Designing a minibinder for an OmpA family protein

The target was an OmpA family protein from Novosphingobium, possibly a single domain of it.

Target sequence: MASGPVHAQSAVRIEAGALVLPAPVRFESGTDVLAKGSDEGLSQVAQFLAEKSYISLLRIETNASMLPDRDANLTLGAARAKRLSAWFEAHGIDCKRLILVTFGQDKPVAAGRSEENERVEFRPAKLRGLAIGGMPVDGGGMVVQPPCP

Starting binder sequence: MSLEEQRRHFAEVEQRIVDEIANGEIRNLTEAELRRLLLRRLVAISGDEEAYRAFLDTPEMQRYIRVLAEAARQ

Modelled complex:
Amino acid sequence: MASGPVHAQSAVRIEAGALVLPAPVRFESGTDVLAKGSDEGLSQVAQFLAEKSYISLLRIETNASMLPDRDANLTLGAARAKRLSAWFEAHGIDCKRLILVTFGQDKPVAAGRSEENERVEFRPAKLRGLAIGGMPVDGGGMVVQPPCP
Amino acid sequence: MSLEEQRRHFAEVEQRIVDEIANGEIRNLTEAELRRLLLRRLVAISGDEEAYRAFLDTPEMQRYIRVLAEAARQ
């Protein structure tokens, strides 16, 4: 078993305002069930947040486009956001560091129903309590509020 | 250079600096140092130092630079 002396740092970095994950976070098509392999990506996000305590608010953006109805995709996006929030809470991330937002089908990166639009994105929204980038902390999406004391 | 082009260059430079702060690659810059960094990068793209000096000295931009500097403090 090869174990290199290479410095094994998280490969997570922020580019164009979003975390770039070596292991993508995805849902099974048309569902709020996390796809195989997503636990690794979520663990990388959790580790990134633990290492960068100055990121005081992370926006979790969910998208859903595979259902035939806009309201259904909005509801599915909200369910996906809640699933991610539950995952992070179960793995020690303070819910006060998360804002959950869904766009449903309203922020496409590809035309029509496409798996490319079934993405999850993670975007720093506040550093040291300060909103950055001159944008609203919700990024223009629908806020999905989990209970947070 | 057009106003639209100036704003596009600024948005690009701004986003890269915000990313660098969030990644922990920029830390503990003063407001003056951050203003200087912004200006240097904008001039490198456009060559229009006078326009960007005037823009960065507006009260709105001075407030924003203060926010960025505080966000980057370690």

All structures and binding outcomes here were predicted by computation, not measured.

The first variant put glycine in place of Ala11, glutamate in place of Asp19 and histidine in place of Tyr64, and it was predicted to boost binding greatly. In the binder's first helix, Glu19 kept aspartate's hydrogen bonds to the backbone of target Ala16 and Gly17. In the fourth helix, His64 traded tyrosine's hydrogen bond to target Gly133 for packing against target Leu130. The pose shifted, letting binder Glu14 bond to that glycine's backbone and binder Ala22 meet target Ile14. No single change could be credited, and all three passed into the baseline, the design on which later variants were built.

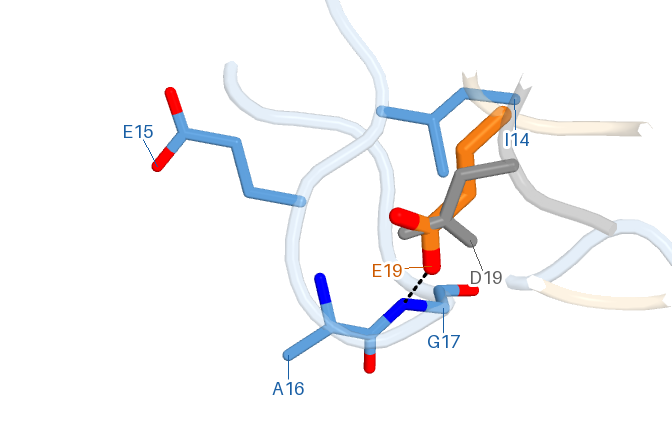
Glutamate in place of Asp19 near target Ile14, Glu15, Ala16 and Gly17, with the old side chain gray, the new one orange and the target blue. Dashes in these pictures mark polar contacts in a single prediction; the discussion ignores those that don't recur across predictions.

Glutamate in place of Asn23 was strongly disfavored by the calculation. This first-helix asparagine had rested against target Arg13 and hydrogen-bonded to the backbone of target Ile14, whereas the variant could not be placed reliably. Glutamate is longer and cannot donate a hydrogen bond, so the site probably needed asparagine's short amide.

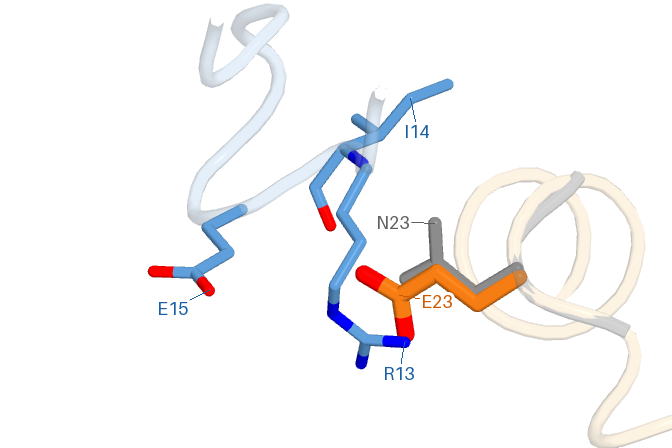
Glutamate in place of Asn23, overlaid on the earlier pose, with target Arg13, Ile14 and Glu15.

With threonine in place of both Glu19 and Ile21, and phenylalanine in place of Ala71, the design was expected to be a much weaker binder. No dependable pose emerged. Threonine may have been too short to make Glu19's backbone bonds, while phenylalanine added bulk where the fourth helix met target Tyr54.

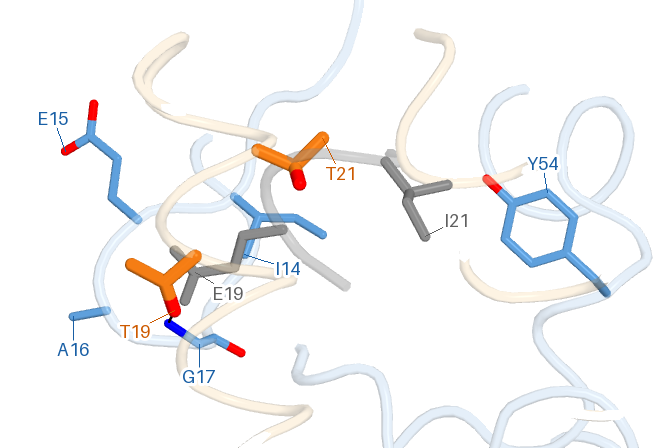
Threonines in place of Glu19 and Ile21, with target Ile14 through Gly17 and Tyr54.

Tyrosine in place of Asn23, glutamine in place of Glu25 and arginine in place of Leu68 were together predicted to diminish binding sharply. The binder's position became uncertain. The changes removed the amide at 23, the loop charge that paired with target Arg13, and a leucine packed against target Leu127. Any of these could have mattered.

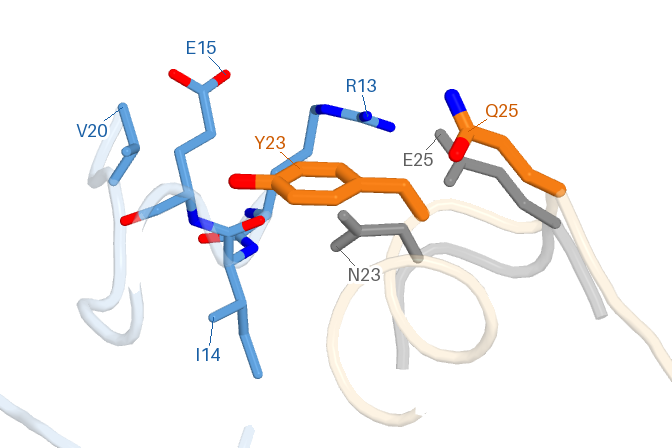
Tyrosine in place of Asn23 and glutamine in place of Glu25, overlaid on the earlier pose, near target Arg13, Ile14 and Glu15.

The calculation heavily disfavored arginine in place of Glu19, methionine in place of Arg63 and isoleucine in place of Val67. The complex was too uncertain to interpret. Binder Arg63 had only grazed the target, so likelier causes were the charge reversal at 19 or the extra bulk at 67, where valine had nestled against target Leu127, Arg128 and Leu130.

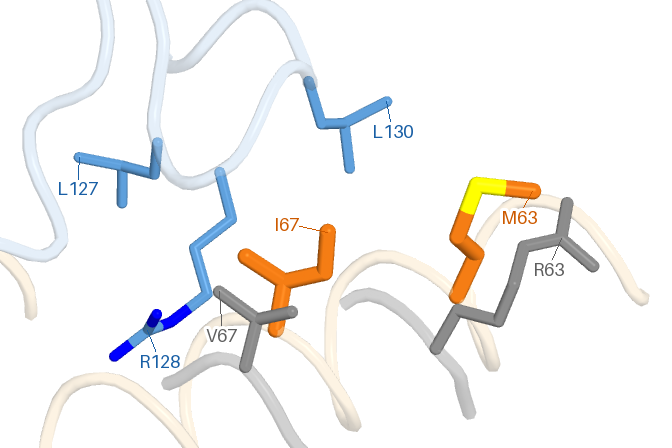
Isoleucine in place of Val67 and methionine in place of Arg63, with target Leu127, Arg128 and Leu130.

Phenylalanine in place of Val67, tried alone, was expected to make a far weaker binder. The ring touched the same three target residues as valine. Elsewhere, binder Gln15 reached target Ile132 and binder Glu19 lost its bond to target Ala16. These small differences did not explain so large a drop, though the ring may have fitted poorly.

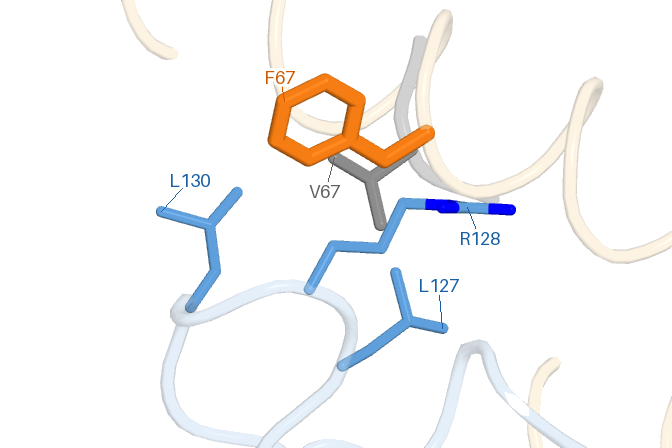
Phenylalanine in place of Val67, with target Leu127, Arg128 and Leu130.

Next came threonine in place of Ile21, glycine in place of Ala22 and phenylalanine in place of His64, a set predicted to diminish binding greatly. The variant had no trustworthy pose. Glycine removed the methyl group of a residue that had packed against target Ile14, and it tends to loosen helices, but its effect could not be separated from the others.

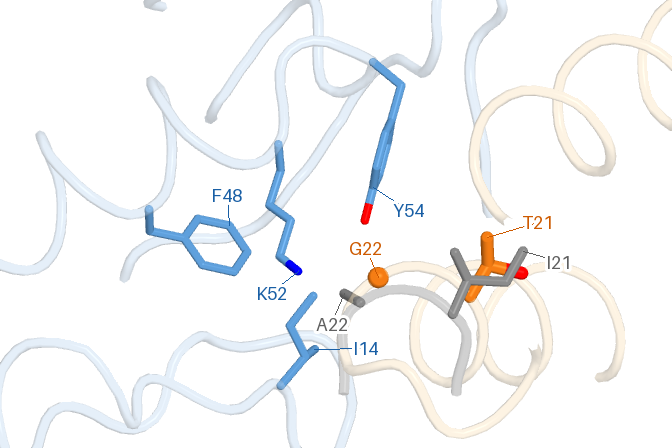
Glycine in place of Ala22 and threonine in place of Ile21, overlaid on the earlier pose, with target Ile14, Phe48, Lys52 and Tyr54.

Glutamine in place of Asn23, valine in place of Leu68 and asparagine in place of Glu70 were strongly disfavored by the calculation. The binding geometry was left unresolved. Glutamine retained an amide but held it one carbon farther out, perhaps too far, and neutral Asn70 could not continue glutamate's salt bridge with target Arg128.

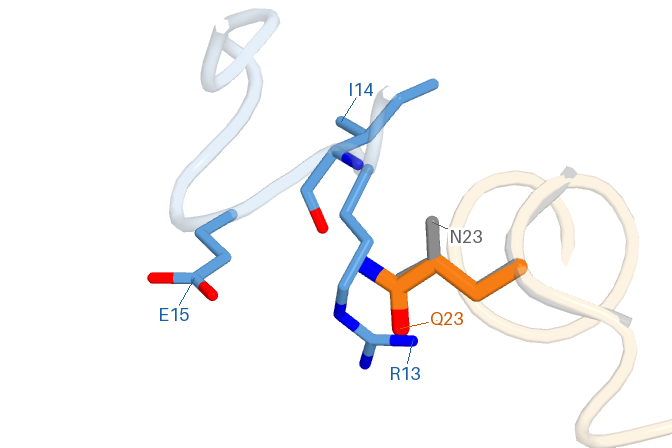
Glutamine in place of Asn23, overlaid on the earlier pose, with target Arg13, Ile14 and Glu15.

A variant with tryptophan in place of Ala71 was expected to be a much weaker binder. Alanine had simply packed against target Tyr54; tryptophan also hydrogen-bonded to it and reached target Leu127, while binder Gln74 lost a bond to target Arg128. The contacts did not account for the result, but they showed that touching more of the target need not improve a prediction.

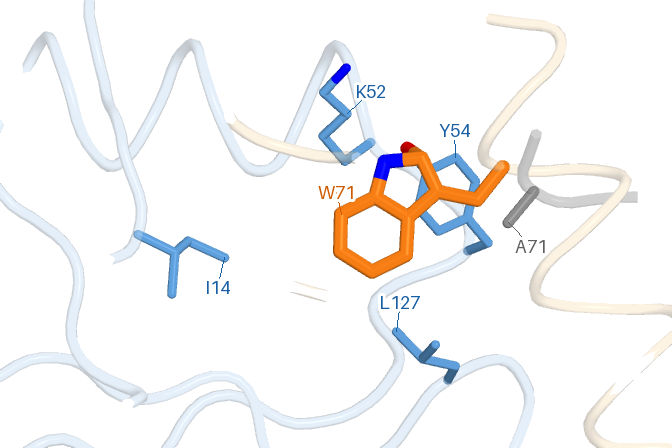
Tryptophan in place of Ala71, with target Ile14, Lys52, Tyr54 and Leu127.

Leucine in place of Arg63, threonine in place of Leu68 and arginine in place of Gln74 were predicted to diminish binding severely. The terminal glutamine had hydrogen-bonded to target Ser53 and Arg128. Its replacement brought a positive charge close to that arginine, and binder Glu70 lost its salt bridge. Repulsion plausibly outweighed the new packing of binder Leu63 against target Leu130.

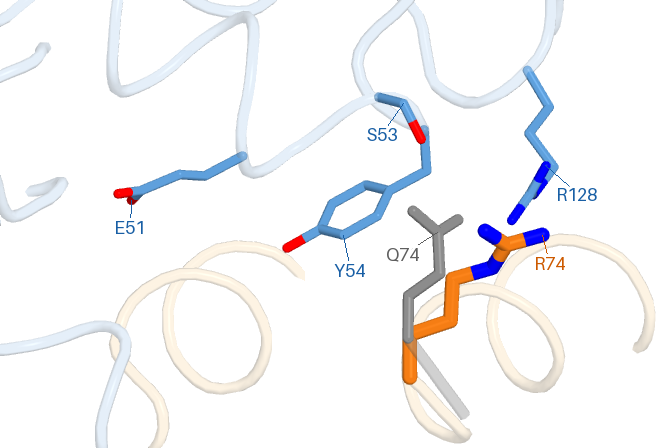
Arginine in place of Gln74, with target Glu51, Ser53, Tyr54 and Arg128.

Methionine in place of Ala22 was favored by the calculation. Alanine had packed only against target Ile14, with a backbone hydrogen bond to target Lys52. Methionine packed against both, and against target Phe48, Tyr54, Ile55 and Pro124 as well. Its flexible, nonpolar chain apparently filled a largely hydrophobic pocket that alanine had left vacant. Although binder Gln74 lost its bond to target Arg128, this variant became the baseline.

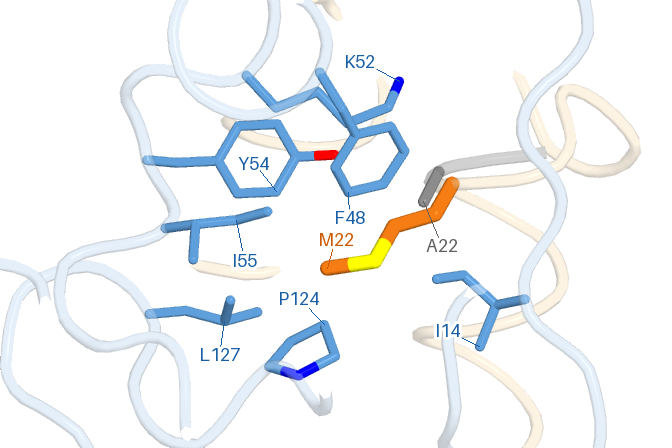
Methionine in place of Ala22, with target Ile14, Phe48, Lys52, Tyr54, Ile55, Pro124 and Leu127.

Alanine in place of Glu19, leucine in place of Val67 and aspartate in place of Gln74 gave what was expected to be a weaker binder. Ala19 could not bond to target Gly17, Leu67 kept only target Leu130 of valine's three partners, and Asp74 gave up the bond to target Ser53. Binder Glu70's salt bridge also disappeared, so the cost was probably shared.

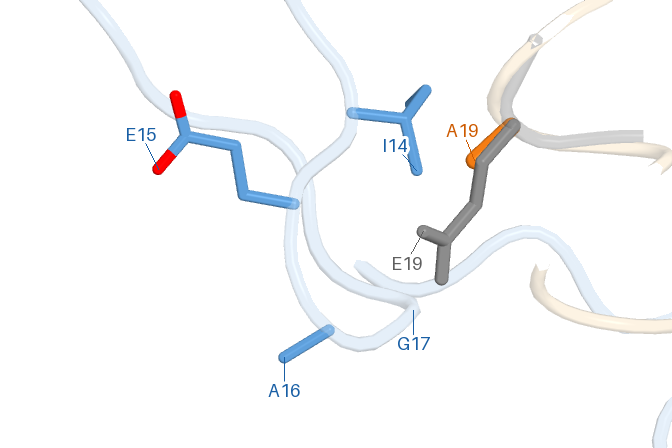
Alanine in place of Glu19, with target Ile14, Glu15, Ala16 and Gly17.

Predicted binding was greatly diminished by serine in place of Glu19, valine in place of Ile21 and phenylalanine in place of Asn23. No convincing complex was found. Ile21 had merely brushed target Tyr54, so the likelier cause was replacing both side chains that bonded to the target backbone at Ile14 and Gly17.

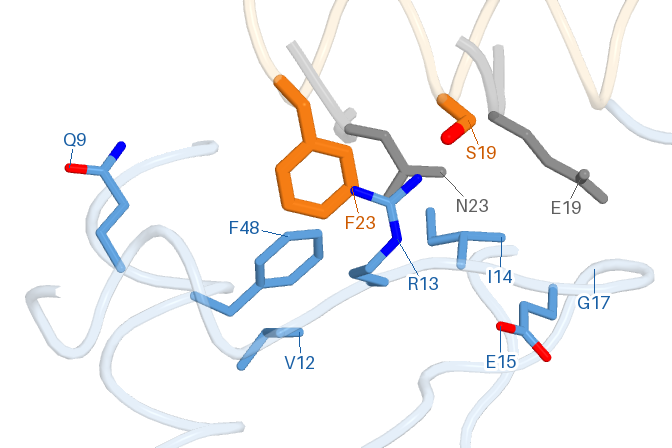
Phenylalanine in place of Asn23 and serine in place of Glu19, near target Arg13, Ile14, Glu15 and Gly17.

Asparagine in place of Met22 was strongly disfavored by the calculation. It formed a hydrogen bond to the backbone of target Val12, but of methionine's packing partners it kept only target Ile14. A new polar bond apparently could not repay the emptying of the hydrophobic pocket.

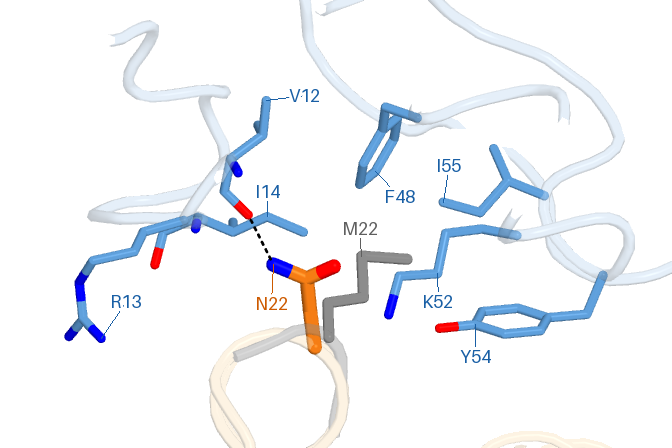
Asparagine in place of Met22, near target Val12, Ile14, Phe48, Tyr54 and Ile55.

With serine in place of Asn23, glutamine in place of His64 and valine in place of Ala71, the binder was expected to be far weaker. Gln64 still packed against target Leu130, and Val71 added contact with target Arg128. Ser23, however, made no lasting contact, and binder Glu25 lost its salt bridge to target Arg13, suggesting that this edge of the interface had loosened.

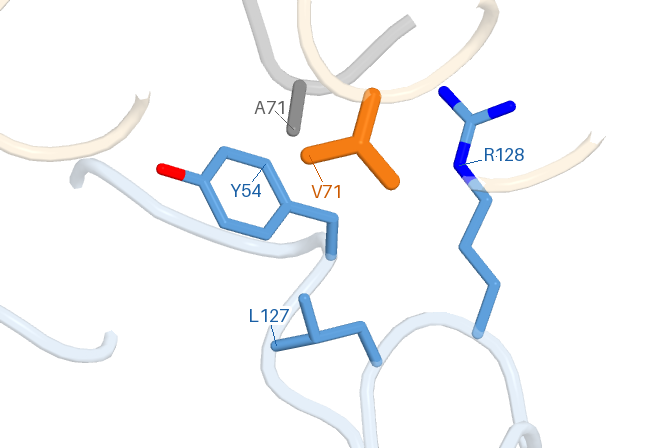
Valine in place of Ala71, with target Tyr54, Leu127 and Arg128.

Alanine in place of Glu14, glutamine in place of Glu25 and alanine in place of Val67 were predicted to diminish binding. Binder Ala14 touched target Gly133 but lacked glutamate's hydrogen bond to it and packing against target Ile132. Gln25 no longer engaged target Arg13, and Ala67 only skimmed target Leu130. Each change gave up an interaction, so none could be singled out.

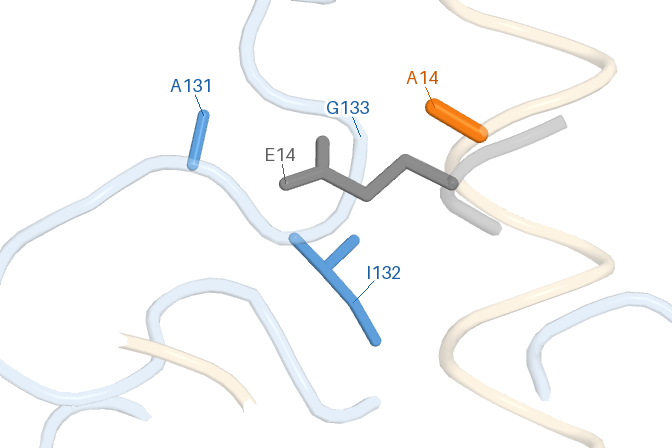
Alanine in place of binder Glu14, with target Ala131, Ile132 and Gly133.

The calculation strongly disfavored leucine in place of Glu19 combined with tryptophan in place of both Asn23 and Arg63. The binder could not be positioned with any certainty. Large, mostly nonpolar side chains at 19 and 23 were probably poor substitutes for polar groups that had bonded to the target backbone.

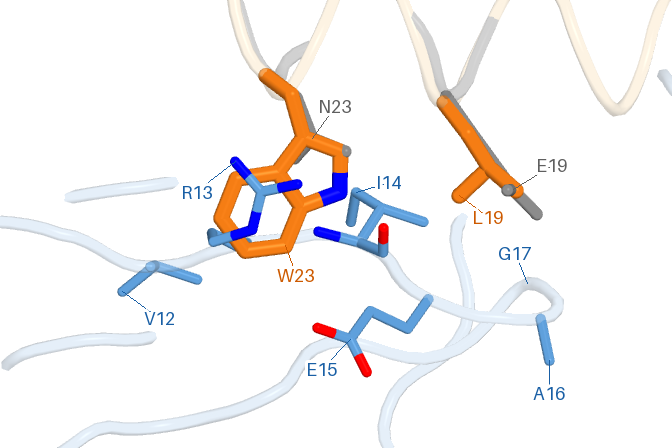
Leucine in place of Glu19 and tryptophan in place of Asn23, overlaid on the earlier pose, with target Val12 through Gly17.

Glutamine in place of Glu25, glutamate in place of Leu68 and glycine in place of Ala71 were expected to yield a much weaker binder. Gln25 exchanged the salt bridge for a glancing contact with target Lys52. Neither Glu68 nor Gly71 held on to the target, and binder Gln74 let go of target Ser53 and Tyr54. The end of the fourth helix seemed to have lost its grip.

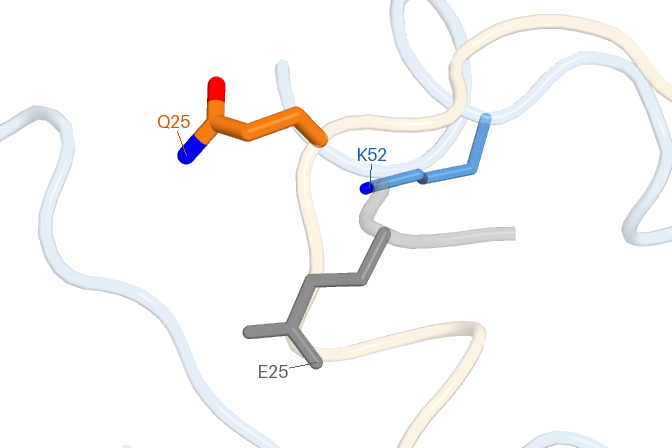
Glutamine in place of Glu25 near target Lys52, with the old binder overlaid on the new pose.

Phenylalanine in place of Glu25, lysine in place of Arg63 and leucine in place of Ala71 were predicted to diminish binding greatly. Lys63 gained packing against target Leu130, and Leu71 against target Leu127. Yet Phe25 could not form the salt bridge, binder Met22 lost target Phe48, and binder Val67 lost target Leu127. The larger residue at 71 may have displaced these contacts.

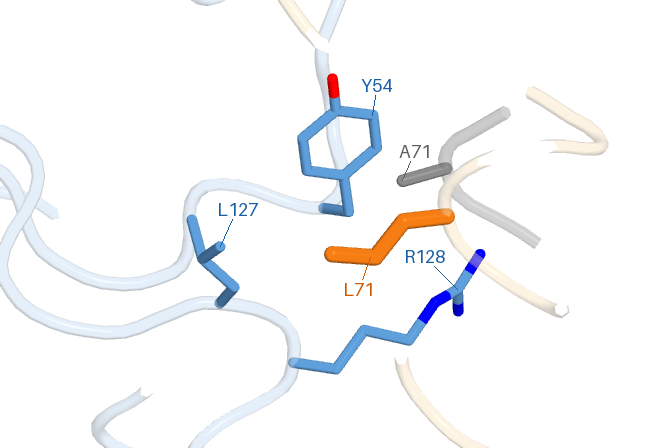
Leucine in place of Ala71, with target Tyr54, Leu127 and Arg128.

The best design overall carried Gly11, Glu19, Met22 and His64. Its interface was modelled with confidence, and it was expected to be a far stronger binder than the starting design.

Final binder sequence: MSLEEQRRHFGEVEQRIVEEIMNGEIRNLTEAELRRLLLRRLVAISGDEEAYRAFLDTPEMQRHIRVLAEAARQ

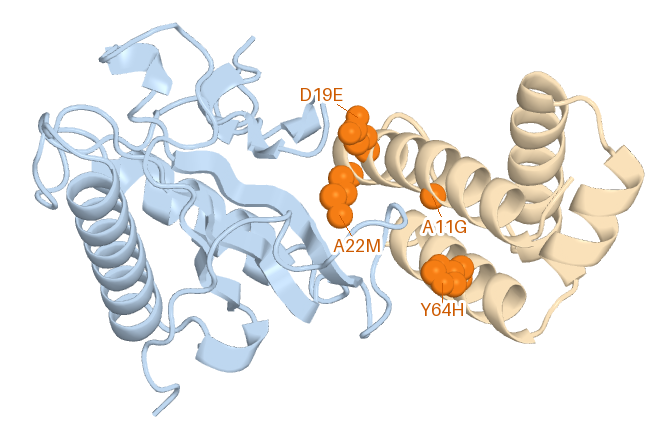
The whole final complex, with the target pale blue, the binder pale orange and side chains that differ from the start as orange spheres.

For this target, the predictions favor a flexible, nonpolar side chain at binder position 22, with methionine filling the pocket around target Ile14, Phe48, Tyr54 and Ile55. Around it they favor polar side chains that bond to the target backbone: Asn23 to Ile14, Glu19 to Gly17 and binder Glu14 to Gly133. Binder Glu25 and Glu70 pair with target Arg13 and Arg128, and binder Gln74 bonds to target Ser53. Modest side chains complete the packing, with binder Val18 and Val67 against target Leu127, His64 against target Leu130 and Ala71 against target Tyr54. The predictions argue against replacing Asn23, shortening 22 to a polar residue, placing large rings at 67 or 71, or adding positive charge near target Arg128. The evidence is firmest at 22, 23, 67 and 71, the only positions changed on their own.